User: The target is a YCII-related domain-containing protein from Corallococcus: MSTDGTYLAVFLSNKMSPRWRAWYAMSDDERRAKDEEGFSALRAWDEKHRDVIVYEGGPLGKTKRTSPDGVADVVNELTVFVVVRAPSHEAAAKLFENHPHFTIFPCDAVDVMPLLSGLPKA

My starting antibody Fv, with heavy (HC) and light (LC) chains each numbered sequentially, is: VH: EVQLVESGGGLVQPGGSLRLSCAASGFRLKYYEIHWVRQAPGKGLEWVASILAGARLISYADSVKGRFTISADTSKNTAYLQMNSLRAEDTAVYYCARDDLTFLFMPNQPVELLYWGQGTLVTVSS VL: DIQMTQSPSSLSASVGDRVTITCRASQSFIDDVAWYQQKPGKAPKLLIYSNEFLKSGVPSRFSGSRSGTDFTLTISSLQPEDFATYYCQQDSDKITFGQGTKVEIK

In silico complex, binder last:
């Protein structure tokens, strides 16, 4: 009960979203100002939450999907991840309220999921 | 204001080498993907290479892999394309270009090249 | 790599004409296409992103669409400033461009 859990947070976005379209509708000067504001805010967010960040994670590059049909190049919505510690699943999710990815950059959502134990013992 | 300025083009013999520079201003280069795109005289656009310096992520077109090396010096806010073993078919105007997002946001999505430099001409000729 | 086959390679049209340019992808699961305009002696300029959306400042006479692996750029009423070469571009793994379409104004 007093032991914090570990949670994976994965930010979700794609260039088809309404928020992304609003980003492209800005002027170049407006986007540049947003970039500078956003980088500062992201650094501040990371510094404020340093004590609960278990693994910094980072941006996710291009996707290869392995399936029974082999390896293919695909596009998905998984953009950035971080691993955090929190006293509950709800508390973990609340860490990301008003995150700079939503307030400044055109990110759509973040999924926060507990990291469960490894393979069960026989 | 975002600007990209290429330099280092010129005339070179087959088998020779050149180093191109892309000086960036108005943004911090280490946070953005920088691309080299070339255009042979009277021909279309061909992507050459990309670098995301902050993530040490580098990619090359098959036509240049093993001969060209992309790099960046973030303290000088400049990307480089080292071109070795040059061939006549490498003759082109070389552009550097940047997408409109930082790698911190959406490097997993298809790139659109929003900002372009003016280009620098490389001529490979005997 | 995904190949983009662009057609026609060139065309001549009068001011006011409707012009259509097509790109076809070599694979059925290519994601989105961008369109670029390039005027002589200049760097390319982004016109359309995500198949159909206009970059800020691009006139509304430009439009884009997709049907399966076929991507289309349309200029509804050609203007003198529209003479240029147009390129489509994909990026599912590595960037590839179509061969280009030169639009000449009579």
């Amino acid at each position: 009960m007093s032991t914090d859990g570990t949670y994976l947070a994965v930010f979700l976005s794609n260039k088809m979203s309404p928020r992304w379209r609003a980003w492209y509708a800005m002027s170049d000067d407006e986007r540049r100002a947003k970039d500078e504001e956003g980088f500062s805010a992201l650094r501040a967010w990371d510094e404020k939450h340093r004590d609960v960040i278990v693994y910094e994670g980072g941006p996710l590059g291009k996707t290869k999907r392995t399936s029974p049909d082999g390896v293919a190049d695909v596009v998905n919505e998984l953009t950035v991840f971080v691993v955090v510690r929190a006293p509950s699943h709800e508390a973990a999710a609340k860490l990301f309220e008003n995150h700079p990815h939503f307030t400044i950059f055109p990110c759509d959502a973040v999924d926060v999921m507990p990291l469960l134990s490894g393979l069960p013992k026989a | 204001e975002v600007q990209l300025v290429e330099s280092g083009g010129g005339l070179v013999q087959p088998g020779g080498s050149l180093r191109l520079s892309c000086a960036a201003s108005g943004f911090r280069l280490k946070y953005y993907e920088i691309h080299w795109v070339r255009q042979a005289p009277g021909k279309g656009l061909e992507w050459v290479a990309s670098i995301l310096a902050g993530a040490r992520l580098i990619s090359y077109a098959d036509s240049v892999k093993g001969r060209f090396t992309i790099s960046a010096d973030t303290s000088k806010n400049t990307a480089y394309l080292q071109m070795n073993s040059l061939r006549a078919e490498d003759t082109a105007v070389y552009y550097c270009a940047r997408d409109d997002l930082t790698f911190l946001f959406m490097p997993n999505q298809p790139v659109e090249l929003l900002y372009w430099g003016q280009g620098t001409l490389v001529t490979v000729s005997s | 790599d995904i190949q983009m086959t662009q057609s026609p390679s060139s065309l001549s049209a009068s001011v006011g004409d409707r012009v259509t340019i097509t790109c076809r992808a070599s694979q059925s699961f290519i994601d989105d296409v961008a369109w670029y305009q390039q005027k002589p002696g200049k760097a390319p300029k982004l016109l359309i992103y995500s198949n159909e959306f206009l970059k800020s400042g691009v006139p509304s006479r430009f439009s884009g669409s997709r049907s399966g692996t076929d991507f289309t750029l349309t200029i509804s009423s050609l203007q003198p400033e529209d003479f240029a070469t147009y390129y489509c571009q994909q990026d599912s793994d590595k960037i590839t461009f179509g061969q280009g379409t030169k639009v000449e104004i009579k």

Model: All structures and mutation effects here are computed predictions rather than measurements.

User: Is LC D31T/D91K enhancing, neutral or detrimental for affinity?

Model: Neutral, by prediction, so the parent sequence stays. LC Thr31 gives up the aspartate's contact with target Val75, and LC Lys91 trades a salt bridge to target Lys62 for a position near the like-charged target Lys15. The contacts don't explain why this is tolerated.

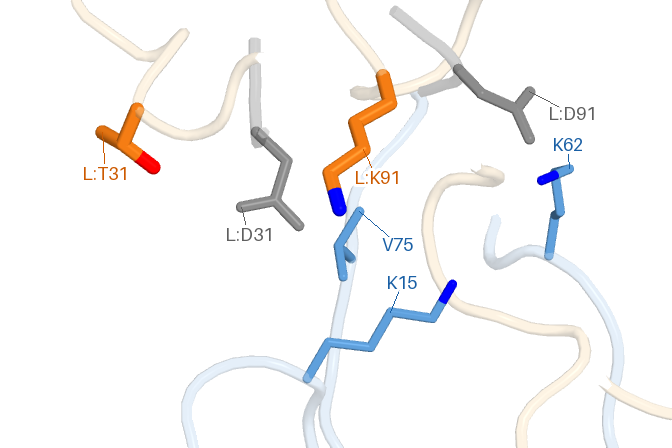
LC D31T/D91K with target Lys15, Lys62 and Val75; old side chains are gray, new ones orange and target residues blue. Throughout, dashed lines are the polar contacts of just the one model drawn; the text goes by what most predictions agree on, which may be fewer bonds.

User: Does HC Q109F retain, exceed or fall short of the parent sequence's binding?

Model: It is predicted to exceed it, and becomes the parent sequence. In CDR-H3, the glutamine touches target Asn14 and Lys15 and hydrogen-bonds to the target Asn76 backbone. Phenylalanine instead lies against target Ser13, Lys15 and Trp20, where aromatic packing may make up for the lost bond.

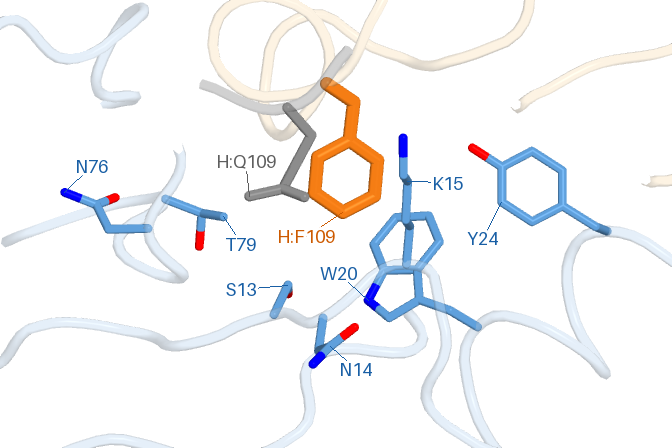
HC Q109F with target Ser13, Asn14, Lys15, Trp20 and Asn76.

User: Would ordering HC D100L/T102N with LC K55R give me a better binder?

Model: Yes, a better predicted binder, and all three mutations carry forward. HC Leu100 replaces a salt bridge to target Arg31 with packing against that residue and target Tyr24. HC Asn102 keeps the threonine's contacts with target Asp35 and Phe39, adding a hydrogen bond to the former. LC Arg55 exchanges a like-charge approach to target Arg31 for a salt bridge with target Asp28. Any of these could contribute.

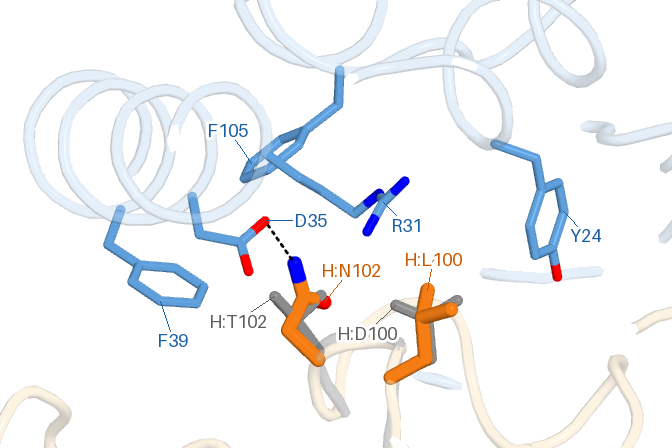
HC D100L/T102N with target Tyr24, Arg31, Asp35 and Phe39.

User: Classify the effect of HC L101N with LC S92L.

Model: Enhancing, in the prediction, so this mutant is the new parent sequence. HC Leu101 rests against target Trp20 and Tyr24, whereas asparagine only grazes target Trp23 and Tyr24. In CDR-L3, position 92 swaps a backbone hydrogen bond to target Lys62 for packing against target Asp73. HC Leu104 also gains contact with target Leu42, so the benefit may partly reflect CDR-H3 resettling.

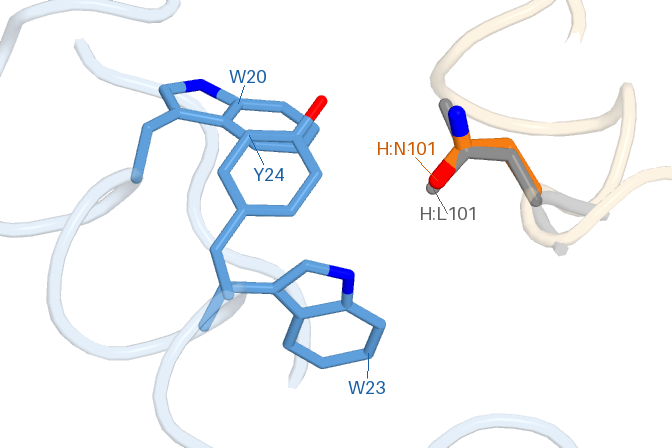
HC L101N with target Trp20, Trp23 and Tyr24.

User: How does HC L104Y with LC F53K compare with the parent sequence?

Model: Its predicted binding falls far short, and it is dropped. HC Tyr104 still meets target Phe39 but touches target Pro59 in place of Leu42. In CDR-L2, Phe53 leans on target Arg21 and Tyr24; lysine loses that packing and brings a positive charge near the arginine. Poorer fit, repulsion or both could be responsible.

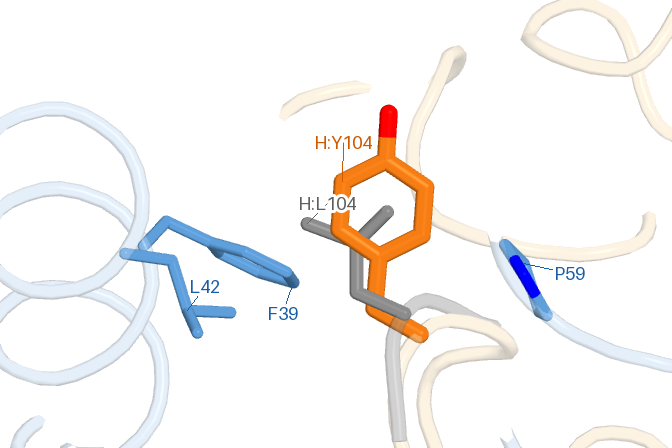
HC L104Y with target Phe39, Leu42 and Pro59.

User: Would LC R55L give me a better binder than I have now?

Model: No, it is expected to bind worse, so LC Arg55 stays. Leucine cannot form the salt bridge to target Asp28 and only brushes target Arg31. As the sole mutation, it suggests that this charge pair matters.

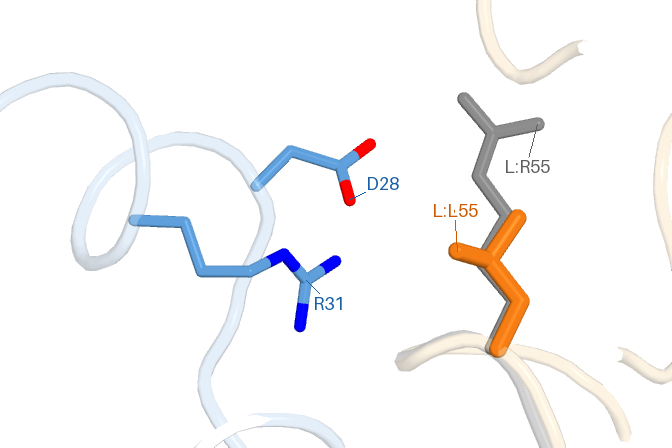
LC R55L with target Asp28 and Arg31.

User: Is HC L114I with LC D91L enhancing, neutral or detrimental?

Model: Detrimental to predicted affinity, and neither is kept. HC Leu114 sits against target Asp28, which isoleucine hardly reaches, and LC Leu91 forfeits the salt bridge to target Lys62. The earlier mutant containing LC D91K loses that bridge without a penalty, so its loss alone is an uncertain explanation.

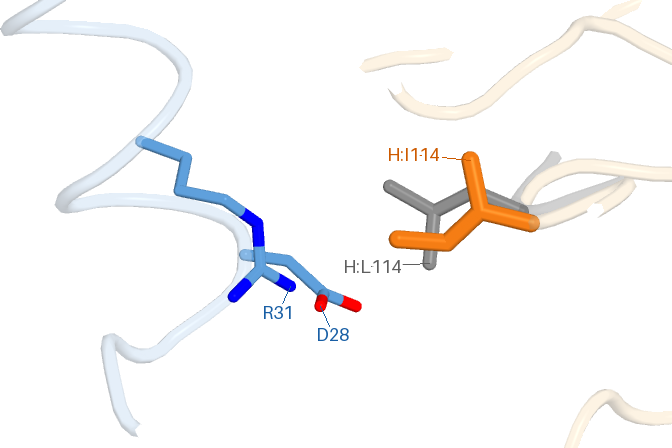
HC L114I with target Asp28 and Arg31.

User: Does HC F105L retain, exceed or fall short of current binding?

Model: It retains it, as modelled, and the parent sequence is unchanged. HC Phe105 contacts the target's Trp20, His101, Phe105 and Pro106, while leucine contacts the target's Trp20, Trp23 and Phe105. This aromatic patch apparently accepts a hydrophobic partner without a ring.

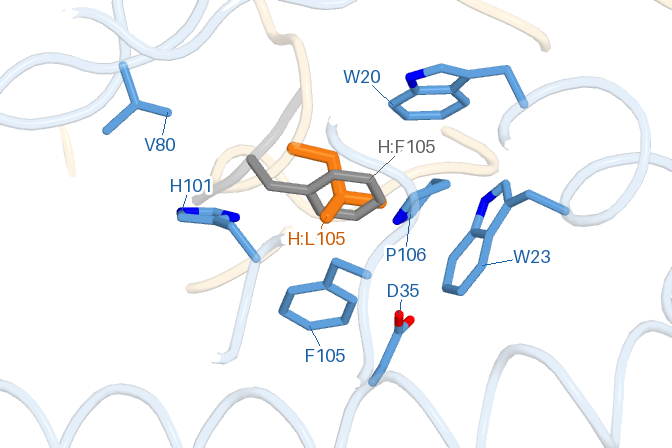
HC F105L with target Trp20, Trp23, His101, Phe105 and Pro106.

User: Would ordering HC F105I/M106A get me a better binder?

Model: Yes, according to the prediction, and both join the parent sequence. HC Ile105 meets the same target residues as leucine does, and HC Ala106 keeps the methionine's contact with target Trp20 using much less bulk. HC Asn101 gains hydrogen bonds to target Trp23 and Tyr24, but these also appear with the neutral HC F105L. Isoleucine's branching or alanine's small size may improve the fit.

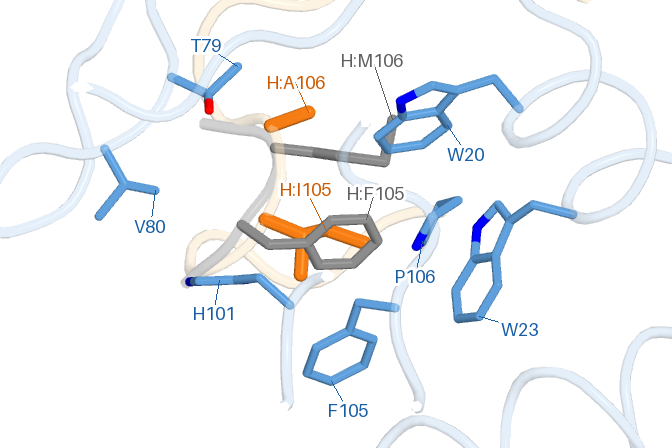
HC F105I/M106A with target Trp20, Trp23, His101 and Phe105.

User: How would you classify HC Y115F with LC F29V?

Model: Neutral for computed affinity, so neither carries forward. HC Phe115 makes fuller contact with target Asp28 than tyrosine does. In CDR-L1, Val29 loses the phenylalanine's packing against target Val74 and Val75 and just skims target Asp73. Gains and losses may cancel.

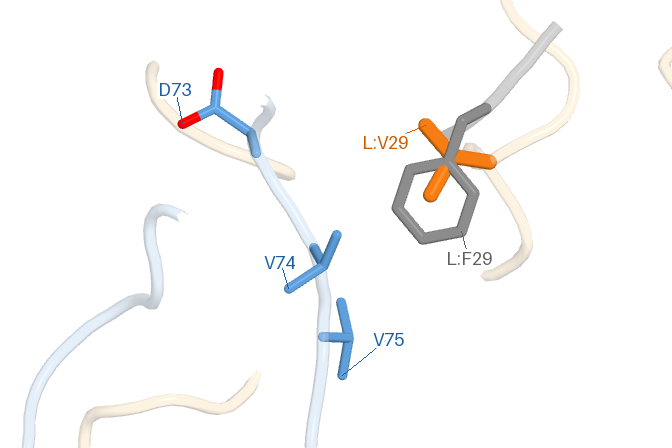
LC F29V with target Asp73, Val74 and Val75.

User: Where does HC Y32V/L104I with LC S50A stand against the parent sequence?

Model: It falls far short in predicted binding and is set aside. In CDR-H1, Val32 loses the tyrosine's hydrogen bond to target Asp35 and its packing with target Phe39. HC Ile104 keeps target Phe39 but loses target Leu42, while LC Ala50, like serine, has only glancing contact around target Lys15. Thinner coverage of the target helix bearing Phe39 is a plausible cause.

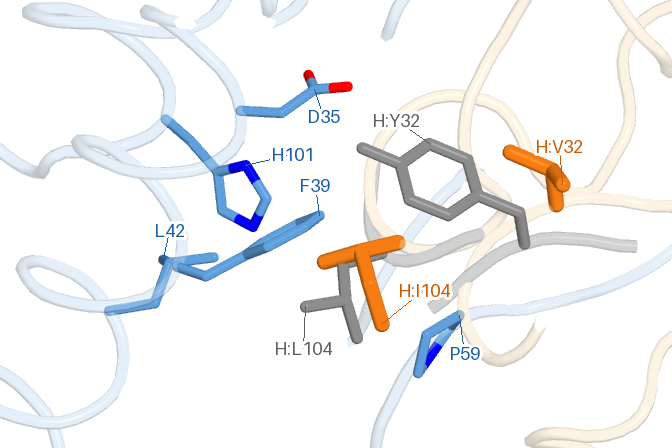
HC Y32V/L104I with target Asp35, Phe39 and Leu42.

User: Would HC F103Y with LC Y49H be a better binder to order?

Model: No, an equivalent one by prediction, so the parent sequence stands. Either ring at HC 103 rests on target Pro59. In the LC framework, His49 still lies against target Tyr24 but lacks the tyrosine's hydrogen bond to its backbone. Preserving ring contacts may be enough here.

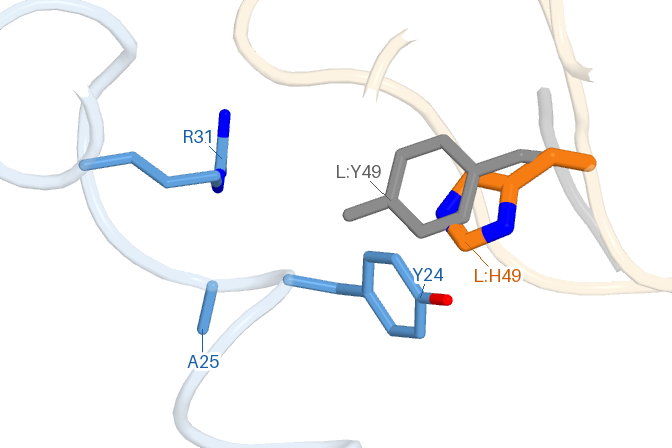
LC Y49H with target Tyr24, Ala25 and Arg31.

User: Classify HC F109Q with LC E52L: enhancing, neutral or detrimental?

Model: Neutral, as predicted, and it is not adopted. HC Gln109 gives up target Trp20 but hydrogen-bonds to the backbone of target Ser13 and Asn76. LC Leu52 loses the glutamate's faint contact with target Met16. Phenylalanine's earlier advantage may depend on the surrounding loop, which has since changed, or the LC mutation may offset its loss.

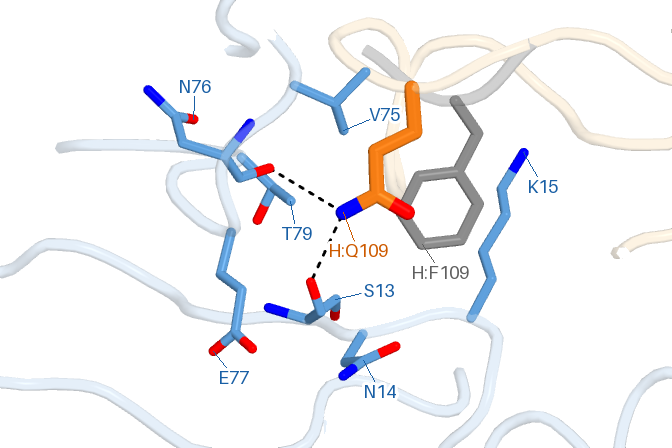
HC F109Q with target Ser13, Lys15 and Asn76.

User: Does HC P107S with LC S56Q retain, exceed or fall short of the parent sequence's binding?

Model: It is expected to retain it, leaving the parent sequence as it is. HC Pro107 lies along target Pro59, Leu60 and Gly61, which serine touches only lightly. Neighboring HC Asn108 gains a backbone hydrogen bond with target Leu60, perhaps compensating. LC 56 stays at the fringe, near target Met26 and Ser27.

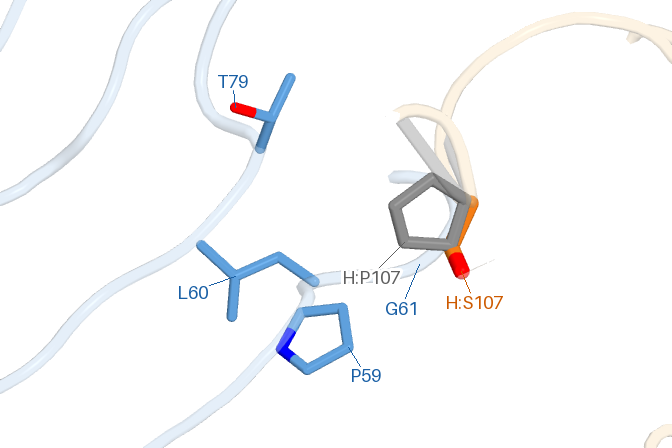
HC P107S with target Pro59, Leu60 and Gly61.

User: Would ordering HC L104F/F109Y improve on what I have?

Model: No, it is a worse predicted binder and is discarded. HC Phe104 keeps target Phe39 and Leu42 and adds target Pro59. HC Tyr109 keeps the ring's packing and adds hydrogen bonds to the backbone of target Ser13, Asn14 and Lys15. These local gains don't explain the decline, though elsewhere HC Tyr31 loses its hydrogen bond to target Arg43 and HC Pro107 loses contact with target Gly61.

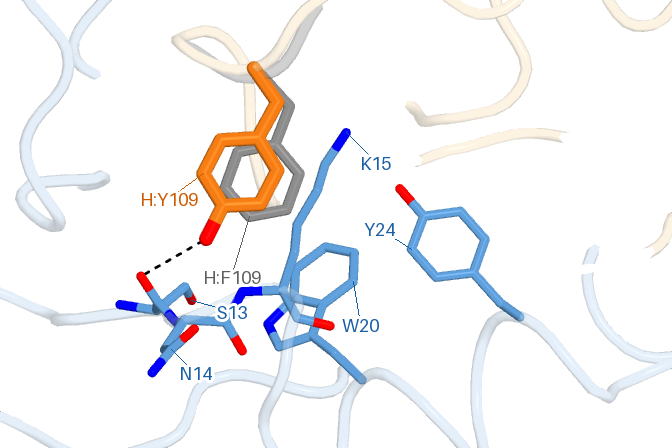
HC F109Y with target Ser13, Asn14, Lys15 and Trp20.

User: Which design is best overall, and what does this target want?

Model: The best carries HC D100L/L101N/T102N/F105I/M106A/Q109F and LC K55R/S92L. It is predicted to be far better than the start, with a confidently modelled interface: VH: EVQLVESGGGLVQPGGSLRLSCAASGFRLKYYEIHWVRQAPGKGLEWVASILAGARLISYADSVKGRFTISADTSKNTAYLQMNSLRAEDTAVYYCARDLNNFLIAPNFPVELLYWGQGTLVTVSS VL: DIQMTQSPSSLSASVGDRVTITCRASQSFIDDVAWYQQKPGKAPKLLIYSNEFLRSGVPSRFSGSRSGTDFTLTISSLQPEDFATYYCQQDLDKITFGQGTKVEIK

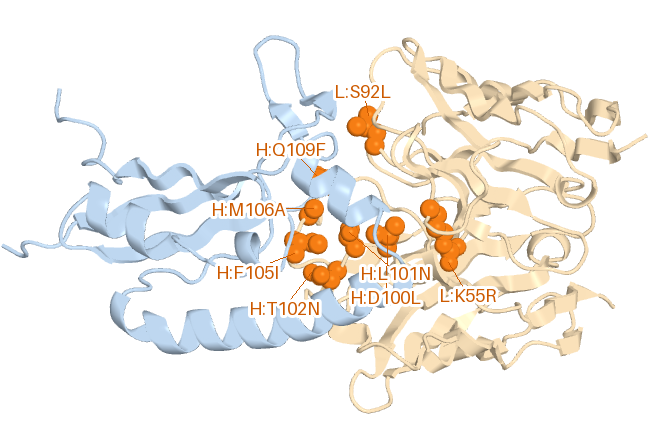
The whole final complex, with the target pale blue, the binder pale orange and side chains that differ from the start as orange spheres.

The predictions favor a largely hydrophobic CDR-H3 against the target's Trp20, Trp23 and Tyr24: leucine at HC 100, isoleucine at 105 paired with alanine at 106, and, less decisively, phenylalanine at 109. Asparagines at HC 101 and 102 add hydrogen bonds to target Trp23, Tyr24 and Asp35. Most of these arrive in groups, so individual credit is uncertain.

They also favor HC Tyr31, Tyr32 and Leu104 around target Phe39, and LC Arg55 opposite target Asp28. Avoid removing that salt bridge, and be wary of shrinking HC Tyr32, placing lysine beside target Arg21, or replacing HC Leu104. Every mutant altering that leucine fares worse in prediction, although each carries another mutation too.